An aspartate sits on a helix near the start of our target's chain, one turn from an isoleucine, so that charge and nonpolar surface lie side by side. The target is a GIY-YIG domain-containing protein from Ermolyevavirinae, and we are comparing variants of a nanobody against it. Every structure and every shift in binding here is computed, and none is measured.

Here is the target: MKLTHIIEQADKHGDFYLYYRKHTGKGTTYLVGTTDFDNKYIQAKHASGKAGVRANLSLESAQAEAASENGILVFSWTNDKFRLIHAQDVRRMSPLAAELRNGRNR

And here is the starting nanobody: EVQLVESGGGLVQPGGSLRLSCAASGFTLEYYRTSWVRQAPGKGLEWIGRIWASGSTDYNPSLKSLVTISRDNSKNTLYLQMNSLRAEDTATYYCARGSSYSSGNLKIWGQGTTVTVSS

Predicted complex (target, then binder):
Amino acid sequence: MKLTHIIEQADKHGDFYLYYRKHTGKGTTYLVGTTDFDNKYIQAKHASGKAGVRANLSLESAQAEAASENGILVFSWTNDKFRLIHAQDVRRMSPLAAELRNGRNR
Amino acid sequence: EVQLVESGGGLVQPGGSLRLSCAASGFTLEYYRTSWVRQAPGKGLEWIGRIWASGSTDYNPSLKSLVTISRDNSKNTLYLQMNSLRAEDTATYYCARGSSYSSGNLKIWGQGTTVTVSS
């Protein structure tokens, strides 16, 4: 999937399922995540320095580094930390609360 | 430093056309949802439209026939084409970006460029 399409879907969905290829090269797994980092819980996780992005590296810089590797930086609710997912491994995305929230991506 | 700088404003006659530019620095414009917003003298902010990372656009329905948003990724620059300009289009025009990939509030703003539509 193209990185720009993945970024747009993440923005539009808010919270999402992201389905991606396992590191072992077979099968698909998922995470539940967001790219909406303007969230007090996520900001506190970043500030802790223990959630996969060092506290002294801004999240904007971390996003730029992920994009330079053809990847998207997400906060995984499933893993309670930041994850980098490479665009070539993404199979599909779906909104977490589509039936509960319409108009979220105005 | 993350920065947006608008340009291309000026005086234009009614019925005329104008293209505004928004130069981005310190980030890759392509990856961020970016909007055009205007403010007429003594009035509130009016949202014009936005461009998504894919290049897809959405517009304020009341302005849709008059404006076109585009992006040149090689120049890291966003454009607003305006046609059939009228006096009520006199405003300061801003480009603005969200705080991340998210659908959050517009956080990063340019200084604005002023368009005056007058005979």

Numbering runs sequentially along each chain, without an antibody scheme. The binder's CDR1 and CDR2 lie along that helix, around target Ile7 and Asp11. Its CDR3 reaches a target loop, Thr35 to Asp38, and another helix carrying Glu60 and Gln63.

We begin with arginine in place of both Tyr32 and Ser99 on the binder. The tyrosine grazes target Glu60 and Gln63, and the serine grazes target Asp38. The pair appears to improve predicted binding. Arg32 forms a salt bridge with Glu60 and a hydrogen bond with Gln63, while Arg99 pairs with Asp38. Added positive charge plausibly suits this acidic surface, though neither change can be credited alone. This becomes our working design.

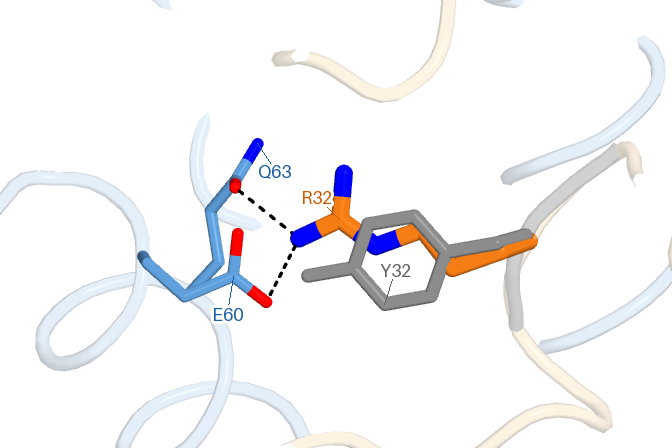
Arginine in place of Tyr32 beside target Glu60 and Gln63, with the old side chain gray, the new one orange and target residues blue. Dashes in these pictures mark polar contacts in a single prediction; the text counts only contacts that most of the models share.

In CDR2, we try proline in place of Ala53 and threonine in place of Ser54. The alanine touches target Thr4 and Ile7, and the serine hydrogen-bonds to target Glu8. I'd call this pair a predicted winner. Pro53 rests against Thr4 and Glu8, while Thr54 keeps the hydrogen bonds and nestles against target Thr4, His5 and Glu8. The extra carbon probably fits the helix more snugly. Both changes carry forward.

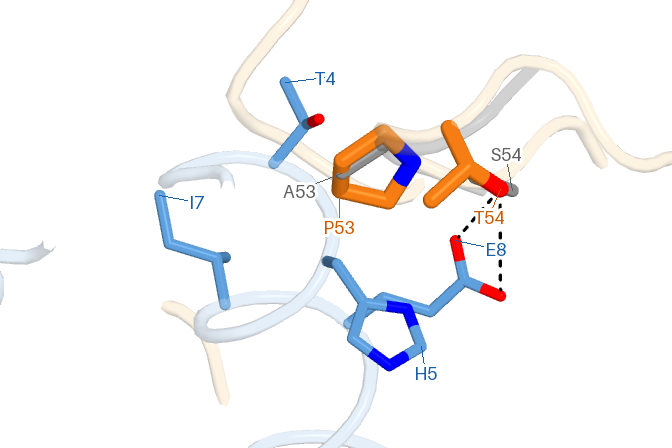
Proline and threonine in place of Ala53 and Ser54, with target Thr4, His5, Ile7 and Glu8.

Next comes asparagine in place of Pro53, which touches target Thr4 and Glu8, with lysine in place of Ser102, which touches target Asp36. Computed binding is far lower. The nanobody has no reliable placement, so contacts cannot tell us why.

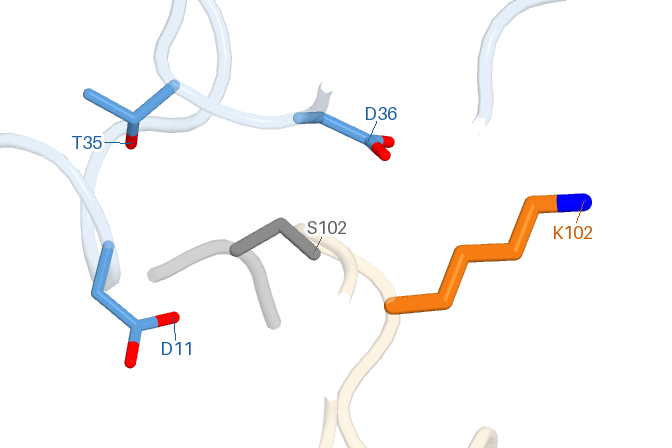
Lysine in place of Ser102, overlaid on the earlier pose, with target Asp11, Thr35 and Asp36.

Now take histidine in place of Arg33, the CDR1 residue that forms a salt bridge with target Asp11. Following this change, the binder is expected to bind much less tightly. Histidine hardly reaches the aspartate, and is presumably too short and too weakly charged to stand in for arginine.

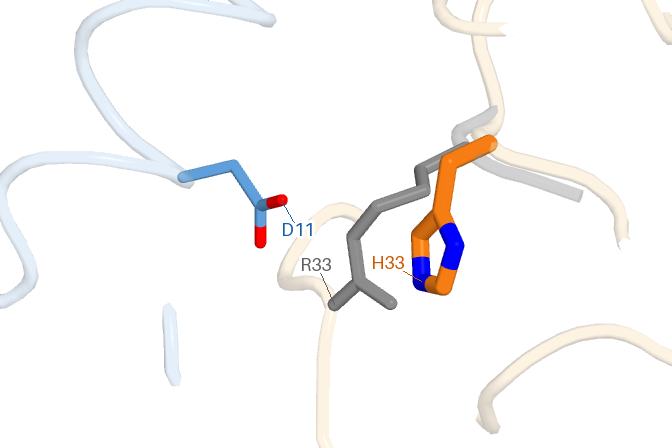
Histidine in place of Arg33, with target Asp11.

This round puts alanine in place of Arg33 and histidine in place of Arg97, the salt-bridge partners of target Asp11 and Glu60. The combination badly hurts modelled binding. Both bridges disappear, as do those from binder Arg32 and Arg99. Binder Ser103 and Lys107 pick up target Asp11 and Asp38, apparently too little to offset the lost charge pairing.

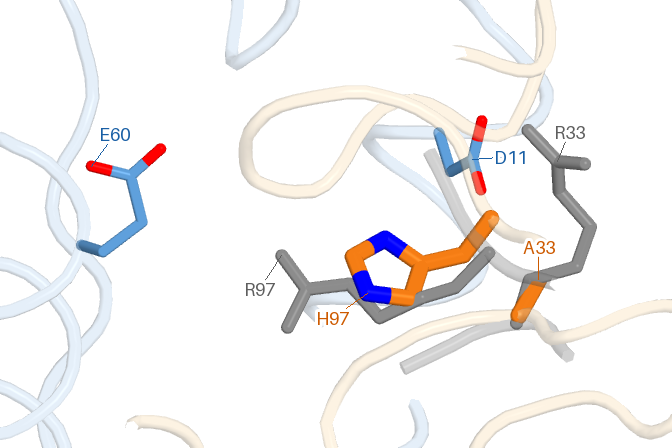
Alanine and histidine in place of Arg33 and Arg97, with target Asp11 and Glu60.

What about lysine in place of both Arg32 and Ser102? The arginine engages target Glu60 and Gln63, and the serine lies against target Asp36. Next to the working design, this variant is predicted to bind far worse. No dependable arrangement emerges. Lys102 has now featured in two such variants, which makes it a suspect, although neither isolates it.

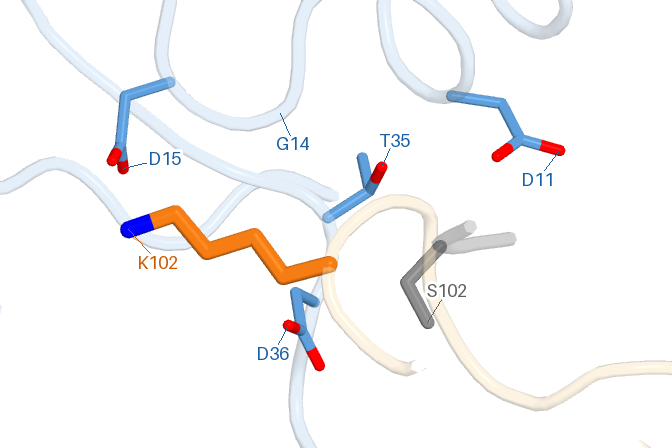
Lysine in place of Ser102, overlaid on the earlier pose, with target Asp11, Gly14, Asp15, Thr35 and Asp36.

Consider glycine in place of both Arg33 and Tyr101. The arginine pairs with target Asp11, while the CDR3 tyrosine sits among target Ile7, Thr35, Gln63 and Ile72. This appears to impair predicted binding severely. The complex is left uncertain, plausibly because a charge pair and a broad ring contact vanish together.

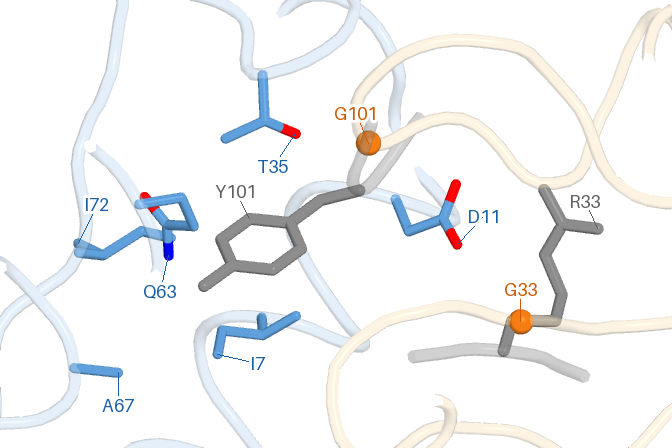
Glycine in place of Arg33 and Tyr101, with target Ile7, Asp11, Thr35, Gln63 and Ile72.

Then we have arginine in place of Tyr101 alone, among those same target neighbours. I'd call it a predicted loser, by a wide margin. Arginine touches target Ile7, Asp11 and Thr35 but gives up Gln63 and Ile72. Despite the acids nearby, this partly nonpolar spot seems to prefer a ring to a flexible, charged chain.

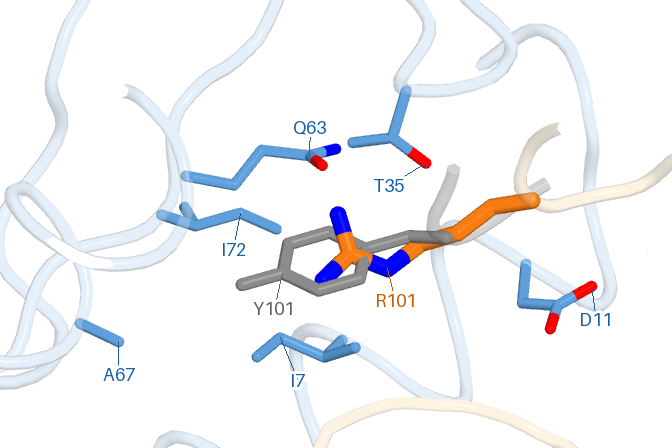
Arginine in place of Tyr101, with target Ile7, Asp11, Thr35, Gln63 and Ile72.

Staying in CDR3, we put tyrosine in place of Arg97, the partner of target Glu60, and histidine in place of Ser102, beside target Asp36. For this pair, computed binding is much lower. His102 still touches Asp36, but Tyr97 only brushes Glu60. Binder Arg32 loses its salt bridge, and Arg99 switches from target Asp38 to Glu60. The disturbed charge network may contribute, as may the histidine's bulk.

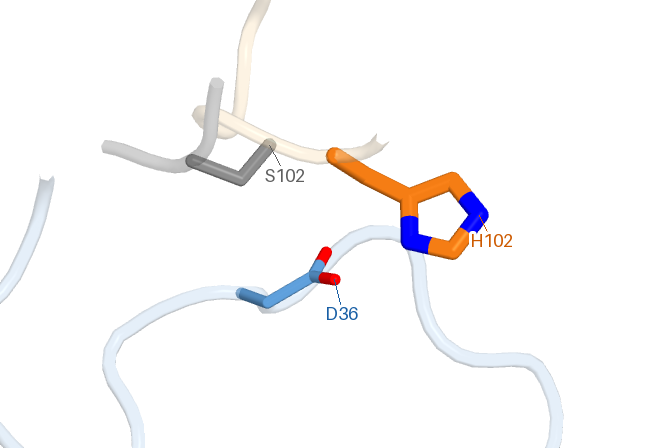
Histidine in place of Ser102 beside target Asp36, with the old binder overlaid on the new pose.

Next is tyrosine in place of Arg32, which engages target Glu60 and Gln63, with glycine in place of Trp52, which covers target Glu8, Asp11 and Lys12. The resulting binder is expected to hold on far less tightly. Tyr32 keeps a hydrogen bond to Gln63, but Gly52 scarcely meets Glu8, and the salt bridges from binder positions 32 and 99 go. I suspect that uncovering the helix is costly.

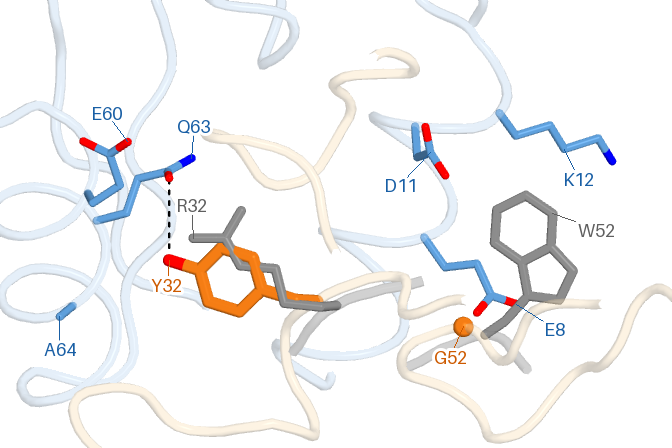
Tyrosine and glycine in place of Arg32 and Trp52, with target Glu8, Asp11, Lys12, Glu60 and Gln63.

Here is a single change, tyrosine in place of Ser102, the neighbour of target Asp36. It hurts predicted binding greatly. The new ring lies against target Gly14 instead, and binder Tyr101 loses target Ile7 and Thr35. A bulky residue here seems to dislodge the ring next door.

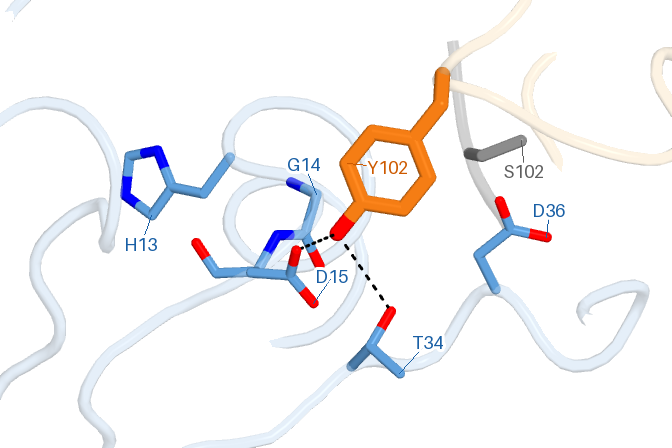
Tyrosine in place of Ser102 near target His13, Gly14, Asp15 and Asp36, with the old binder overlaid on the new pose.

Back in CDR1, we try arginine in place of Tyr31, whose ring lies against target Leu3, Thr4, Ile7 and Ala67. Compared with the working design, the variant binds far worse in the model. Its position is unresolved, but a charged group is probably a poor match for that largely nonpolar patch.

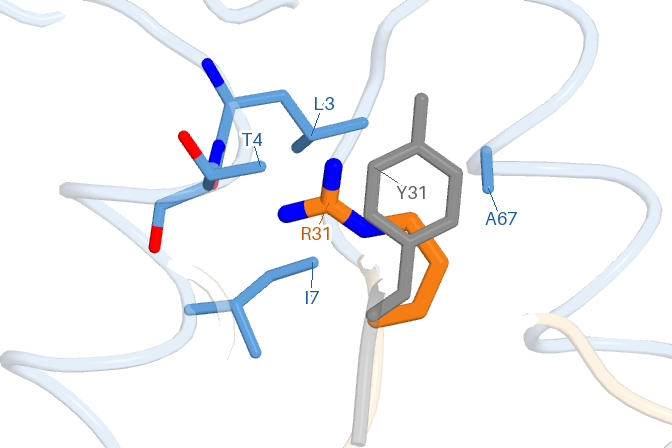
Arginine in place of Tyr31, overlaid on the earlier pose, with target Leu3, Thr4, Ile7 and Ala67.

Now take tyrosine in place of Ser100, which hydrogen-bonds to the backbone of target Thr35. This appears to improve computed binding. The tyrosine trades that bond for one to target Gln43, and settles against target Phe37, Asp38, Leu59 and Gln63. It likely covers surface that serine is too small to reach. Tyr100 joins the working design.

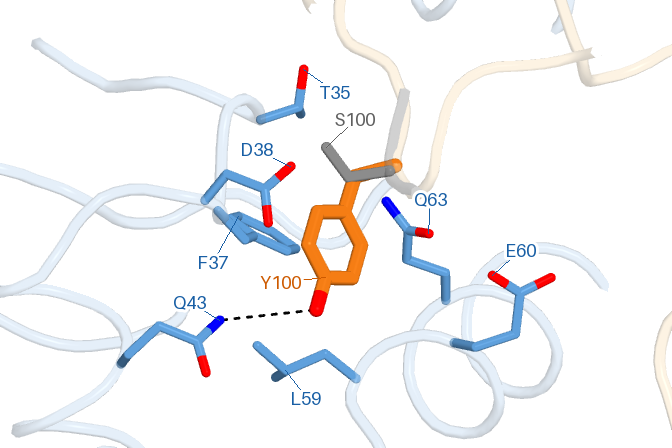
Tyrosine in place of Ser100, with target Thr35, Phe37, Asp38, Gln43, Leu59 and Gln63.

This round combines tryptophan in place of Tyr31, on the patch around target Leu3, with lysine in place of Tyr101, which touches target Ile7, Thr35, Gln63 and Ile72. I'd call the pair a heavy loser for predicted binding. No trustworthy complex emerges. Crowding at 31 or charge at 101 could be responsible, and we cannot separate them.

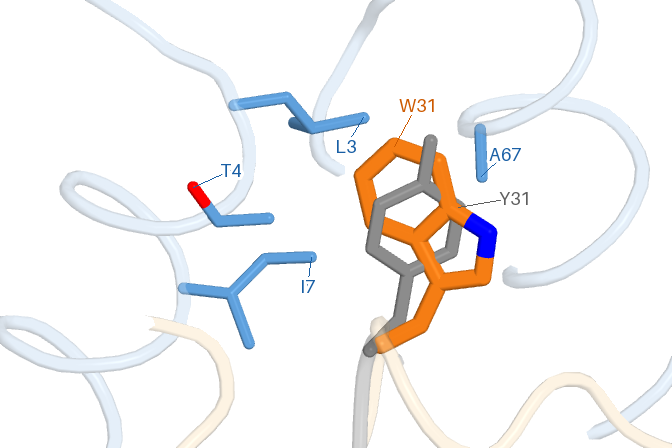
Tryptophan in place of Tyr31, overlaid on the earlier pose, with target Leu3, Thr4, Ile7 and Ala67.

What about tyrosine in place of Glu30, which leans on target Thr4? For this change, modelled binding is lower. The tyrosine leans on the same threonine, so the contacts leave the drop unexplained.

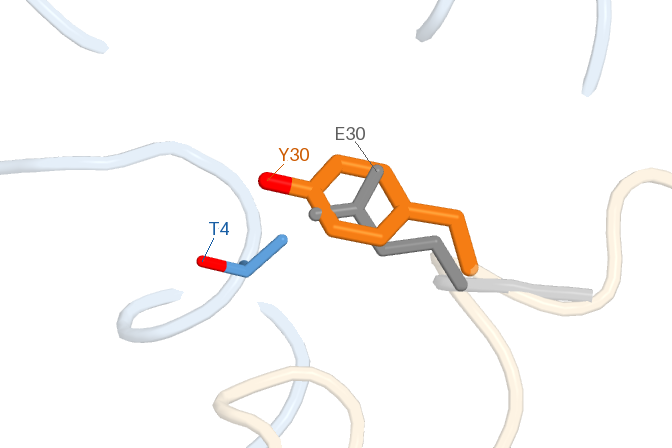
Tyrosine in place of Glu30, with target Thr4.

Then comes asparagine in place of Arg32, which now only hydrogen-bonds to target Gln63, with leucine in place of Tyr100, on the surface around target Phe37 and Leu59. After these changes, the binder is predicted to bind much less tightly. Neither new residue holds a lasting contact, and binder Ser102 leaves target Asp36. Leucine may lack the reach and hydroxyl that suit this spot, though the asparagine could share the blame.

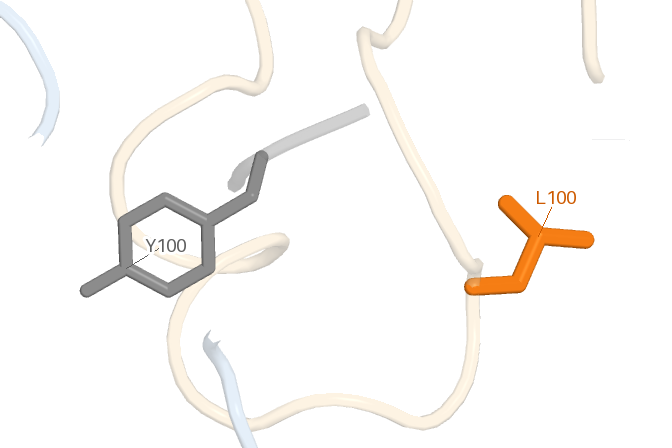
Leucine in place of Tyr100, with the old binder overlaid on the new pose and no target residue near enough to draw.

Consider lysine in place of Arg32, bonded to target Gln63, and asparagine in place of Thr54, set against target Thr4, His5 and Glu8. The combination hurts computed binding sharply. Lys32 keeps its hydrogen bond and Asn54 keeps one to Glu8, but the close fit at 54 is gone, and binder Pro53 also loses Glu8. That suggests the helix rewards shape as well as hydrogen bonding, although lysine's part is unknown.

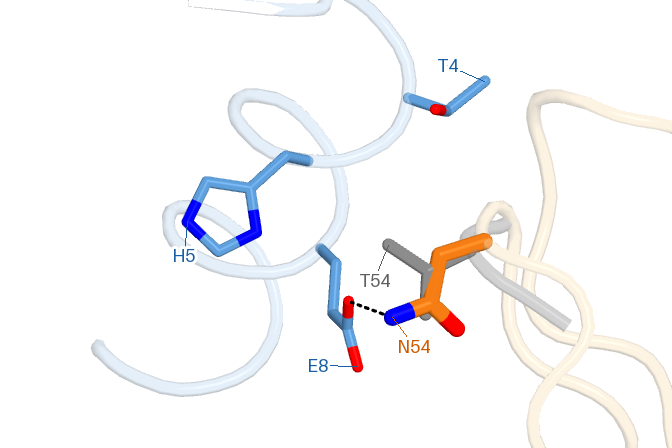
Asparagine in place of Thr54, with target Thr4, His5 and Glu8.

Next is asparagine in place of Arg99, the salt-bridge partner of target Asp38. Next to the working design, this variant is predicted to bind about equally well. Asn99 hydrogen-bonds to Asp38, while binder Tyr100 loses its bond to target Gln43. A neutral polar partner seems sufficient here. The working design keeps Arg99.

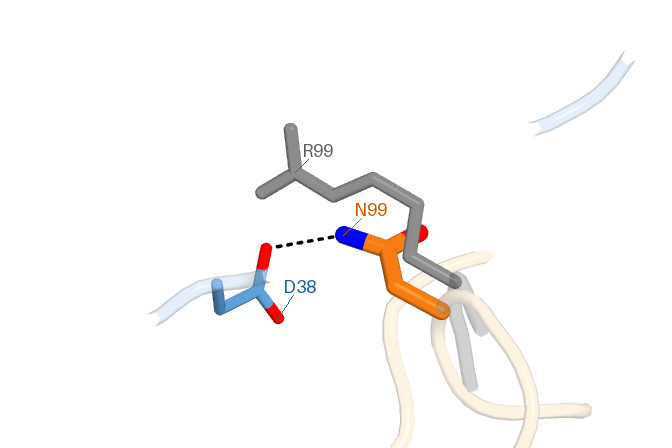
Asparagine in place of Arg99, with target Asp38.

Now we try tyrosine in place of Arg32 by itself, at the hydrogen bond to target Gln63. It appears to have essentially no effect on predicted binding. Tyrosine preserves that bond. Binder Arg99 takes over target Glu60 from Arg97, and Tyr100 touches it too, so the neighbours may be compensating. Arg32 stays.

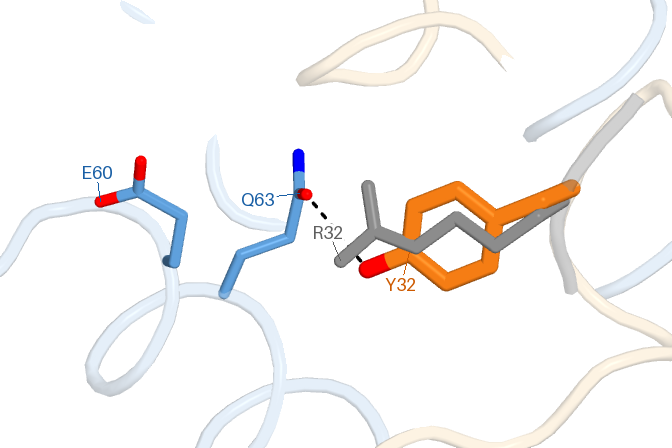
Tyrosine in place of Arg32, with target Glu60 and Gln63.

The best design overall therefore carries Arg32, Pro53, Thr54, Arg99 and Tyr100. It is predicted to bind far better than the start, with a confidently modelled interface.

Here is its sequence: EVQLVESGGGLVQPGGSLRLSCAASGFTLEYRRTSWVRQAPGKGLEWIGRIWPTGSTDYNPSLKSLVTISRDNSKNTLYLQMNSLRAEDTATYYCARGRYYSSGNLKIWGQGTTVTVSS

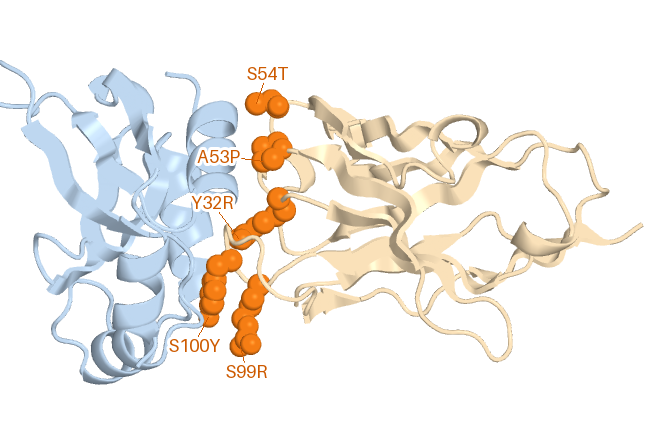
The whole final complex, with the target pale blue, the binder pale orange and side chains that differ from the start as orange spheres.

So what does this target want? The predictions favor aromatic rings on the binder: Tyr31 and Tyr101 around target Ile7, Tyr100 against target Phe37 and Leu59, and probably Trp52 along the first helix. They favor arginine at 33 for target Asp11, and the compact Pro53 and Thr54 pair around target Thr4 and Glu8. Target Glu60 seems to want a positive partner, here Arg97, while binder positions 32 and 99 tolerate tyrosine and asparagine respectively, each keeping a polar contact. The changes to avoid, on these predictions, are charge in place of the rings at 31 and 101, a shorter residue at 33, tyrosine at 30, and bulk at 102, where a small serine fares best.